Q: How can a small binder cover exposed leucines and tyrosines on a helical surface while also accommodating the charged side chains around them? That is the problem at this site on a C_GCAxxG_C_C family protein from Bacteroidia.

The target sequence is: MKEIEEKAIHSFNNGMNCSQSVLTAYADHLKFDPKMALSVATGFGGGMGEMQKTCGAVTGAFMVLGIHNSKKHPENTEAVKATNEMVKKFSHYFKALYGSLDCKGILNCDFTTISGEKEFKEKDMKKNICSKCISDSIRLIELITKE

The starting minibinder, of 65 residues, is: QRKKSRHDRMMDKALRKGDRKLRRDIAAVGPGAIPDPEKPRILLSFMLEYLEEHPNDDPDVDDDQ

Predicted structure:
């Protein structure tokens, strides 16, 4: 768990978006190509294309859960069903912790505006909020997949 | 059982207990003493510790600490 968290935080501090950071941190544990994972996750940063919708730490977690269940359930129908159940659990607890699944709701900041972008940088929301979302997303993944 | 497993019910219990403890801590020290960005991490840390320390607890009993 700490190894995965540390890898994700390192990736986030070195140019990856939230979704890429969460997903690629699992490449060794779930045995997938991190380069493909990076590419697949690219569009989910900044709450999906910087629209501040679903947080990248959340969408990254959804992709991890999909890979986890696809490896656990060779039949696609069962992998889809298991993934949907885990996505709902993750969403329930993440929302209970952070009050929202959306980037804008989590930050309470509209960084698509000039004043919001200034606030995001001045309050160092990347470090003070986004990095914590990444770490907690991984901790929730581990808690949910444990049973 | 199709709605919630024992594990899921334990997670819900851990969340409720952590939320109650966090609310009591805030009431004891004042609303500004725990910054809003720290609250999710504190709550999740409580959940993880509670689940590890109480593997045989009854998820259907509301026992306040």
């Amino acid at each position: 768990m700490k190894e995965i968290e540390e890898k994700a935080i390192h990736s986030f501090n070195n140019g990856m978006n939230c979704s890429q950071s969460v997903l690629t941190a699992y490449a060794d544990h779930l045995k997938f190509d991190p380069k493909m994972a990076l590419s697949v996750a690219t569009g989910f940063g900044g709450g999906m294309g910087e629209m501040q919708k679903t947080c990248g730490a959340v969408t990254g977690a959804f992709m991890v859960l999909g890979i986890h269940n696809s490896k656990k359930h060779p039949e696609n129908t069962e992998a889809v069903k298991a993934t949907n159940e885990m996505v709902k659990k993750f969403s329930h607890y993440f929302k209970a912790l952070y009050g929202s699944l959306d980037c804008k709701g989590i930050l309470n900041c509209d960084f698509t505006t000039i004043s919001g972008e200034k606030e995001f940088k001045e309050k160092d929301m990347k470090k003070n909020i986004c990095s914590k979302c990444i770490s907690d997303s991984i901790r929730l993944i581990e808690l949910i997949t444990k049973e | 059982q199709r709605k919630k497993s024992r594990h899921d019910r334990m997670m819900d219990k851990a969340l409720r207990k952590g939320d109650r403890k966090l609310r009591r801590d805030i009431a004891a020290v004042g609303p500004g003493a725990i910054p809003d960005p720290e609250k999710p991490r504190i709550l999740l840390s409580f959940m993880l510790e509670y689940l590890e320390e109480h593997p045989n607890d009854d998820p259907d009993v509301d026992d306040d600490q």

A: It needs nonpolar surface for the first task and well-placed polar groups for the second. The binder's first helix lies against target Y93 and L143, and its second runs past target L97, Y98, D136 and R139. Each candidate is compared with the parent, meaning the best design so far. All structures and outcomes here are computed predictions, untested by experiment.

Q: How does predicted affinity change with R41→S, in the binder's second helix?

A: Predicted affinity falls sharply. The arginine only grazes target D136 and R139, yet with serine the binder has no reliable placement. Such slight contacts do not explain the loss, and the parent stays.

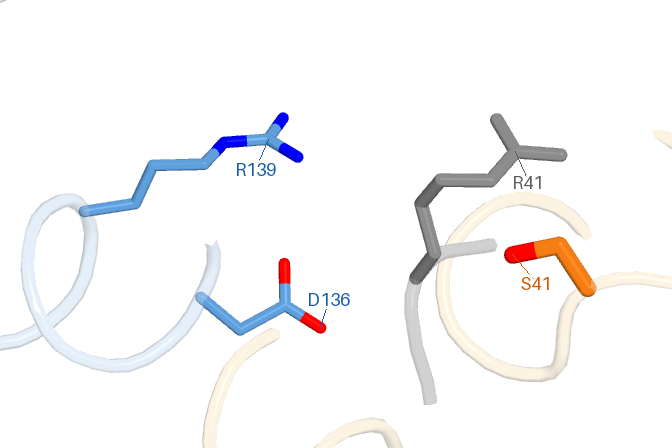
R41→S overlaid on the parent's pose near target D136 and R139, with the old side chain gray, the new one orange and target residues blue. Here and below, any dashes link polar atoms that lie close in one sampled model; the text goes by what most predictions agree on, which may be fewer bonds.

Q: Would H7→Q, in the first helix, make a stronger or a weaker candidate?

A: Neither; the two are predicted to be about equivalent. Histidine hydrogen-bonds to the backbone of target L143 and rests against E147. Glutamine keeps that bond and trades the E147 contact for a bond to the backbone of target K146, while binder D8 loses its packing against target K89. The changes may offset each other, and H7 is retained.

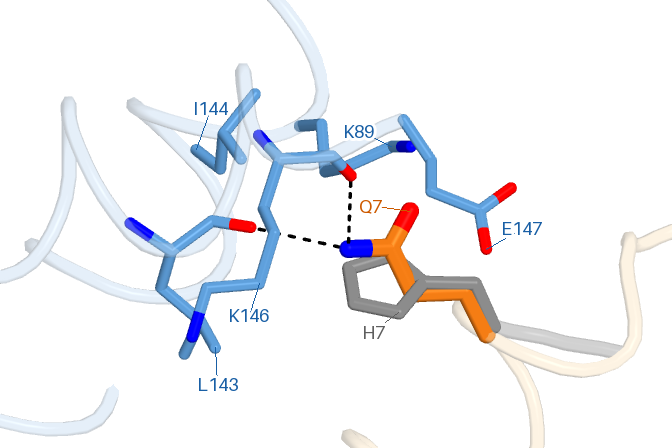
H7→Q with target K89, L143, K146 and E147.

Q: Does D12→I weaken or strengthen the modelled association?

A: It weakens it greatly in the prediction. This first-helix aspartate hydrogen-bonds to target Y93, which an isoleucine side chain cannot do. No dependable bound arrangement emerges, and the mutation is dropped.

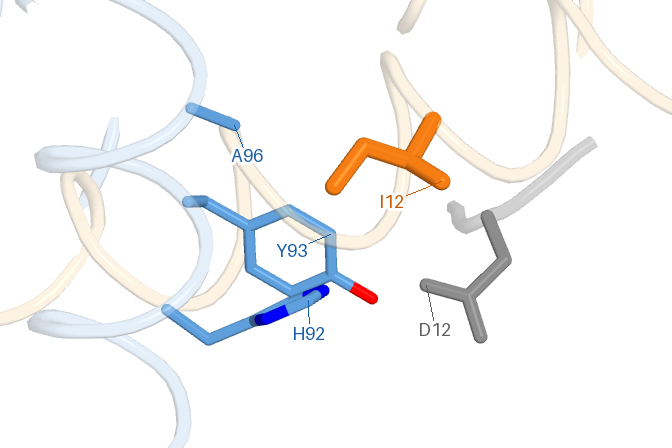
D12→I overlaid on the parent's pose beside target H92, Y93 and A96.

Q: Is D12→L predicted to improve on the parent?

A: No, it is predicted to be a large step backward, with no trustworthy fit to the target. Leucine suits a helix better than isoleucine does, so the shared failure points toward the missing bond to target Y93.

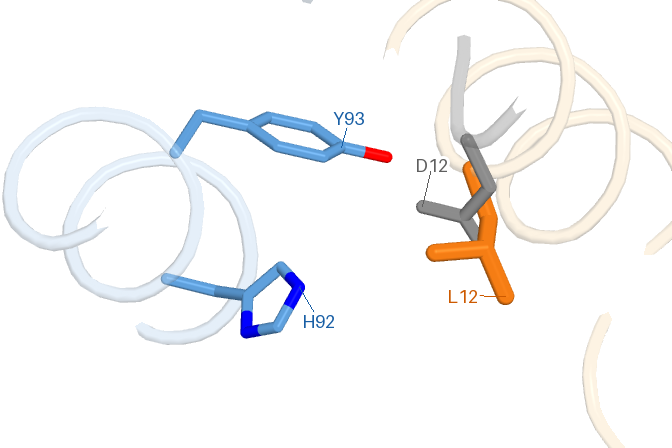
D12→L beside target H92 and Y93.

Q: What happens to predicted affinity with E38→D?

A: Predicted affinity holds steady. The shorter acid preserves the second helix's salt bridge to target K132, so either length seems to serve. Binder L15 gains contact with target A96, and binder L48 loses contact with target R139. The parent is unchanged.

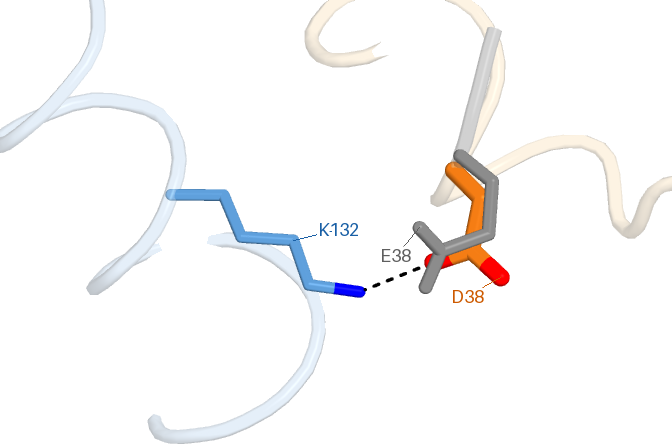
E38→D beside target K132.

Q: Would D12→F bind more strongly or more weakly?

A: Far more weakly, the prediction suggests, and the binder's position becomes uncertain. An aromatic ring could in principle stack against target Y93, but it apparently cannot replace the aspartate's hydrogen bond. D12 stays.

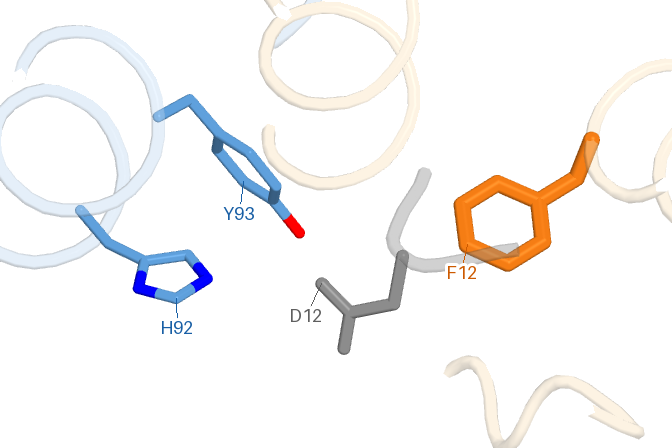
D12→F overlaid on the parent's pose near target H92 and Y93.

Q: Does R41→N loosen or tighten the association?

A: It is predicted to loosen it severely, leaving no convincing complex. As with serine, a shorter neutral residue fails to substitute for arginine in this parent. The arginine's marginal contact with target D136 and R139 leaves the reason unclear.

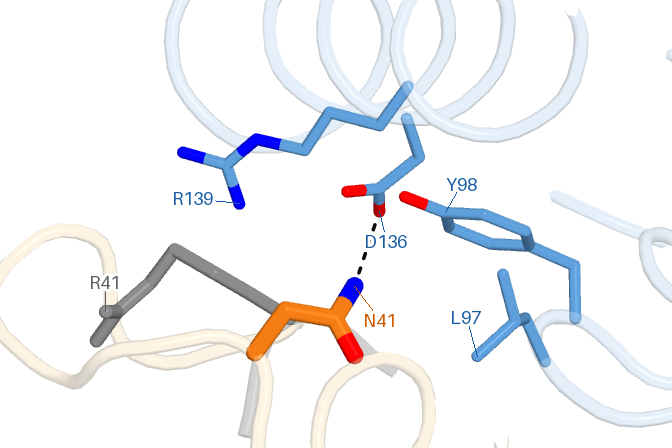
R41→N among target L97, Y98, D136 and R139.

Q: Is P37→Y expected to be an improvement?

A: Yes, a predicted improvement. Proline, early in the second helix, scarcely reaches target N128, I129 and K132, whereas tyrosine lies against N128 and I129. The larger ring probably adds enough buried surface to outweigh two losses at target R139: the hydrogen bond from binder S45 and the packing from binder L48. This candidate becomes the parent.

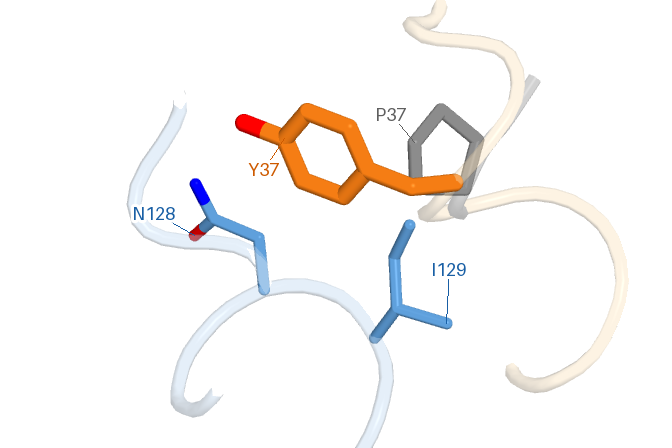
P37→Y beside target N128 and I129.

Q: Describe the change in predicted affinity from L15→V.

A: Predicted affinity drops steeply. In the parent, this first-helix leucine sits against target Y93 and A96; with valine, the binder cannot be placed with confidence. Valine is shorter and less favorable in a helix, and either property could be responsible. L15 is kept.

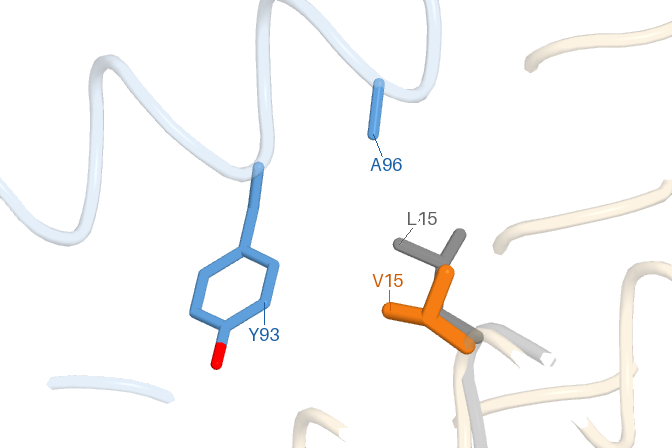
L15→V near target Y93 and A96.

Q: Would D25→L give a stronger or a weaker binder?

A: Neither; predicted binding is similar. Neither residue at this first-helix position touches the target consistently. Binder M47 picks up a contact with target Y93 without evident benefit, and the mutation is left behind.

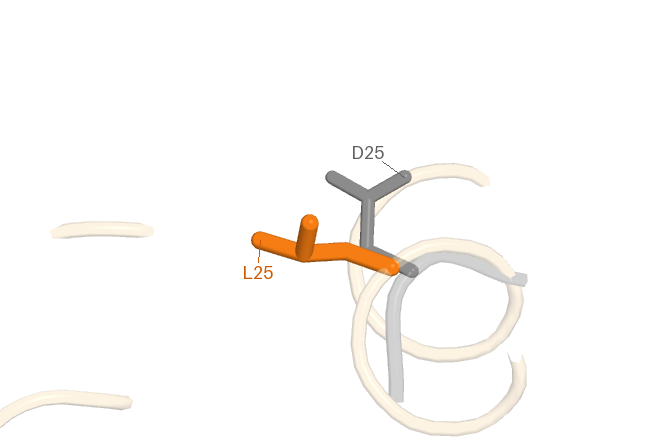
D25→L, with no target residue close enough to draw.

Q: Does L48→I weaken or strengthen the association?

A: It strengthens the modelled association. Leucine in the parent's second helix touches target L143, while isoleucine reaches both L143 and R139, and binder S45 regains its hydrogen bond to R139. The different branching seems to fit this patch better, even though binder Y37 loses contact with target I129 and binder R41 with target K132. The parent now carries P37→Y + L48→I.

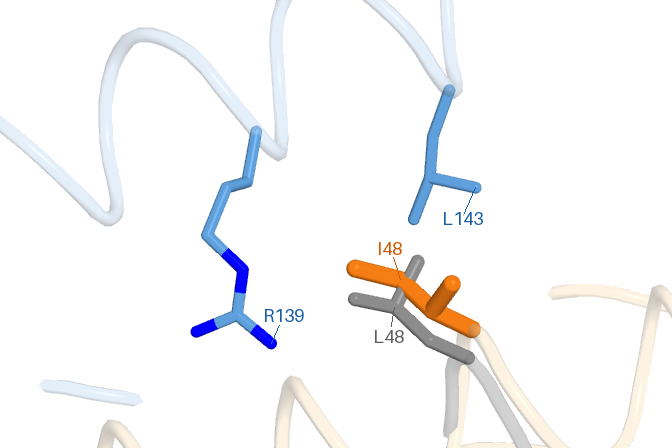
L48→I beside target R139 and L143.

Q: On this parent, is R41→S predicted to be an improvement?

A: Yes, here it is a predicted improvement. The arginine now hydrogen-bonds to target S135 but sits close to target R139, another positive charge. Serine bonds to target D136 instead, while binder Y37 gains contact with target K132 and binder L44 with target L140. Less repulsion and a closer fit plausibly account for the gain.

The same mutation is strongly unfavorable in the starting design, so its value depends on P37→Y, L48→I or both. It is carried forward with them.

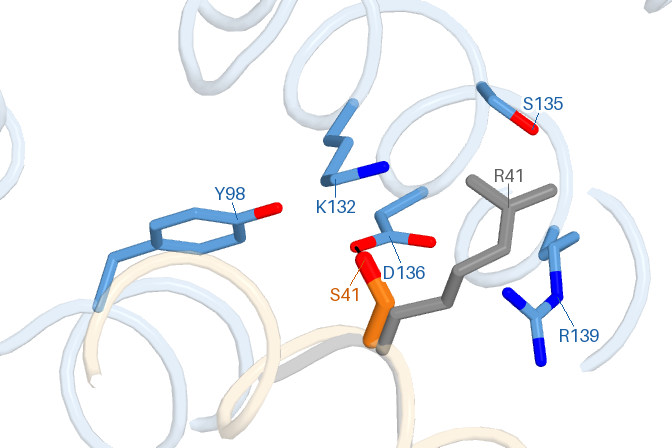
R41→S among target Y98, K132, S135, D136 and R139.

Q: How does predicted affinity respond to D19→R?

A: Predicted affinity stays level. The first-helix aspartate has no lasting target contact, and arginine reaches the backbone of target A96 with a hydrogen bond. The cost of immobilizing a long, flexible side chain may cancel that gain. The parent keeps D19.

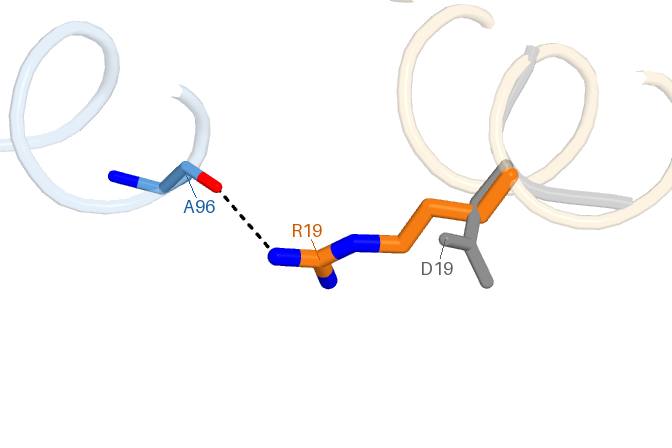
D19→R near target A96.

Q: Would K39→L be a stronger or a weaker candidate?

A: Neither, by prediction. Although position 39 is in the second helix, neither lysine nor leucine engages the target steadily. The backbone of binder S41 gains a hydrogen bond to target R139, and binder L44 loses contact with target L140. K39 stays.

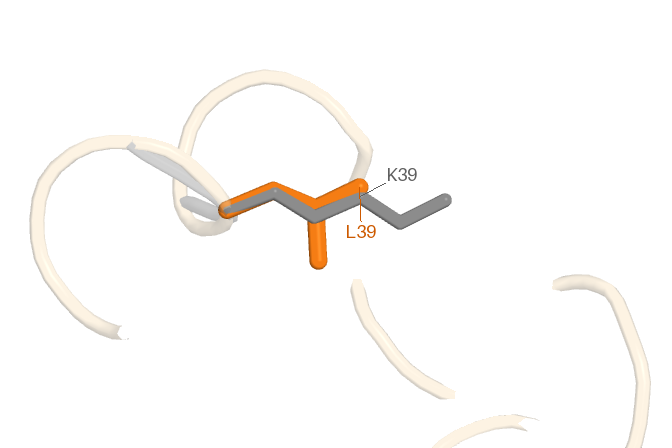
K39→L, with no target residue within drawing distance.

Q: Does D8→R strengthen or weaken the association?

A: It is predicted to do neither. Aspartate lies against target K89 and forms a salt bridge with it. Arginine gives that up to lie along target H92 and Y93, adding a hydrogen bond to Y93 while the backbone bond to it persists. The backbone of binder S41 also bonds to target R139. Opposite charges seem to serve equally by finding different partners, and D8 is retained.

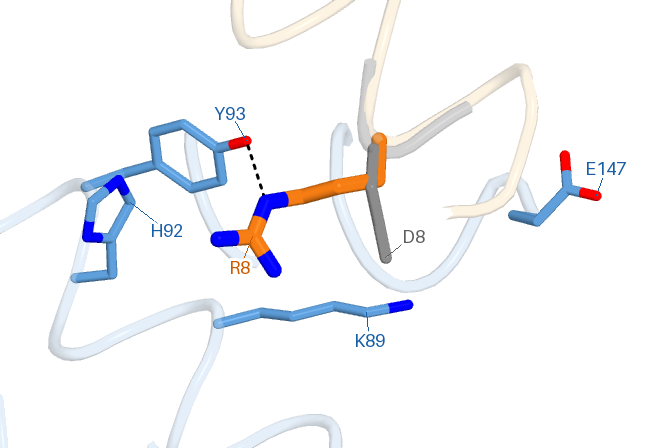
D8→R with target K89, H92, Y93 and E147.

Q: Is P31→S predicted to improve on the parent?

A: No, the predictions are roughly equal. This binder loop position makes no persistent target contact with either residue. The backbone bond from binder S41 to target R139 appears again with no clear advantage, so the parent stands.

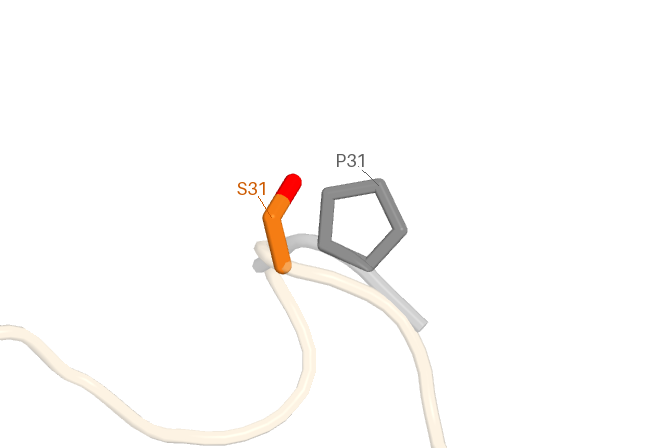
P31→S, with no target residue near enough to show.

Q: What does Y37→H do to predicted affinity?

A: Predicted affinity is about unchanged. Tyrosine rests against target N128 and K132, and histidine keeps only the N128 contact. A ring that reaches N128 may be enough here, but Y37 remains in the parent.

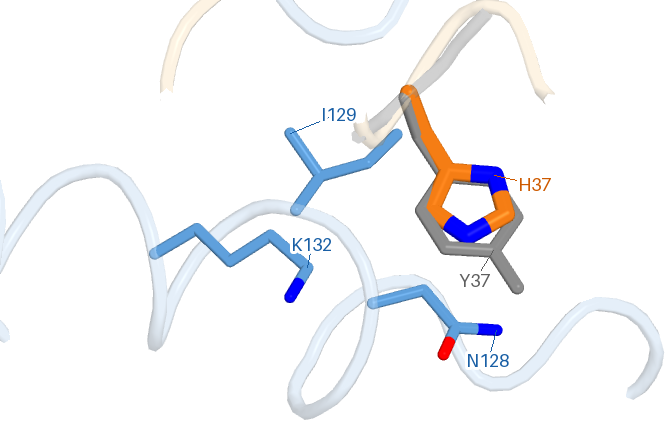
Y37→H near target N128, I129 and K132.

Q: Would P40→I make the binder stronger or weaker?

A: Much weaker, according to the prediction. Proline in the second helix nestles against target L97 and Y98, and the isoleucine candidate finds no reliable binding position. Since both residues are nonpolar, proline's compact shape or its constraint on the backbone is probably what matters. P40 is kept.

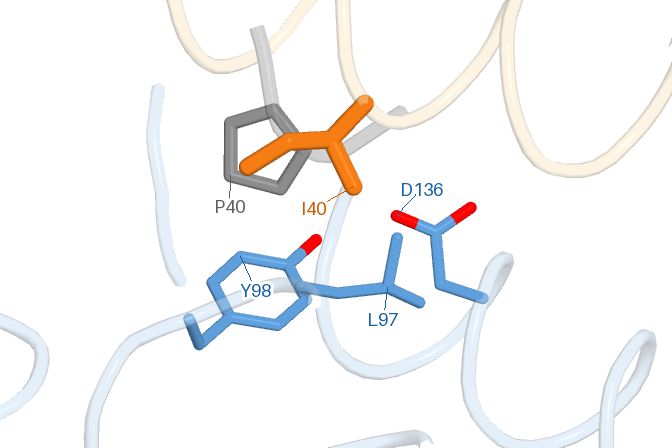
P40→I beside target L97, Y98 and D136.

Q: Does S45→G weaken or strengthen the association?

A: It does neither in the prediction. Serine hydrogen-bonds to target R139, which glycine only brushes. That bond from the second helix appears dispensable, though the mutation is not adopted.

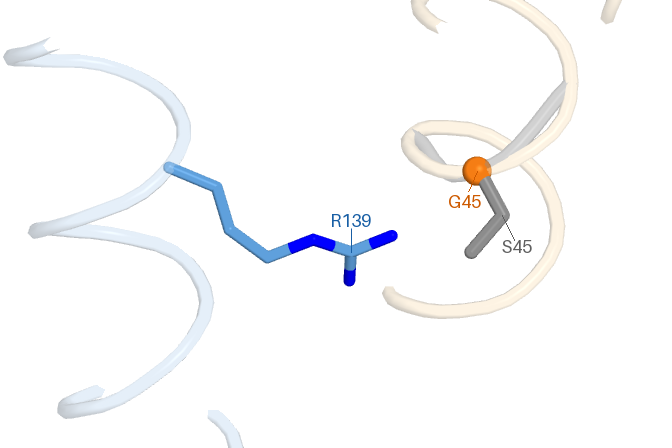
S45→G beside target R139.

Q: Which design is best overall?

A: The one carrying P37→Y + R41→S + L48→I. It is predicted to bind far better than the starting design, and its interface is modelled with confidence.

Its sequence is: QRKKSRHDRMMDKALRKGDRKLRRDIAAVGPGAIPDYEKPSILLSFMIEYLEEHPNDDPDVDDDQ

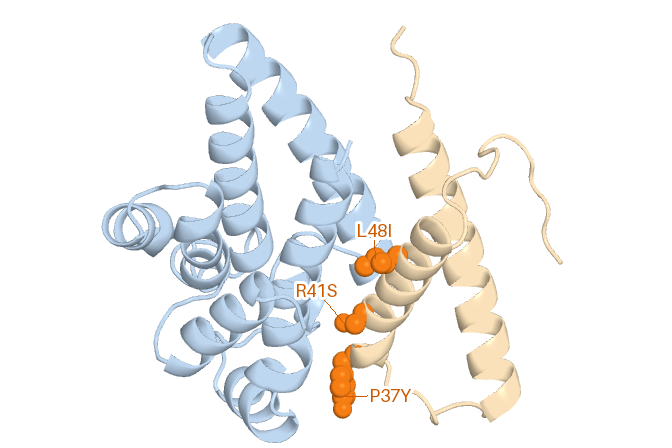
The whole final complex, with the target pale blue, the binder pale orange and the side chains from P37→Y + R41→S + L48→I as orange spheres.

Q: What does this target want from a binder?

A: The predictions favor a closely fitted nonpolar face with a few specific polar partners. On the binder's first helix, that means aspartate at 12 to hydrogen-bond with target Y93, and leucine at 15 to lie against it. On the second, they favor tyrosine or histidine at 37 by target N128, proline at 40 against target L97 and Y98, and isoleucine at 48 against target R139 and L143. With Y37 and I48 present, they prefer serine at 41, bonded to target D136. Binder M11, L43, L44 and L51 complete the modelled nonpolar face, although no candidate varies them.

The substitutions tried at binder positions 7, 8, 19, 25, 31, 38, 39 and 45 make little predicted difference. The predictions argue against a hydrophobic residue at 12, valine at 15, isoleucine at 40, and serine or asparagine at 41 in the otherwise unchanged starting design.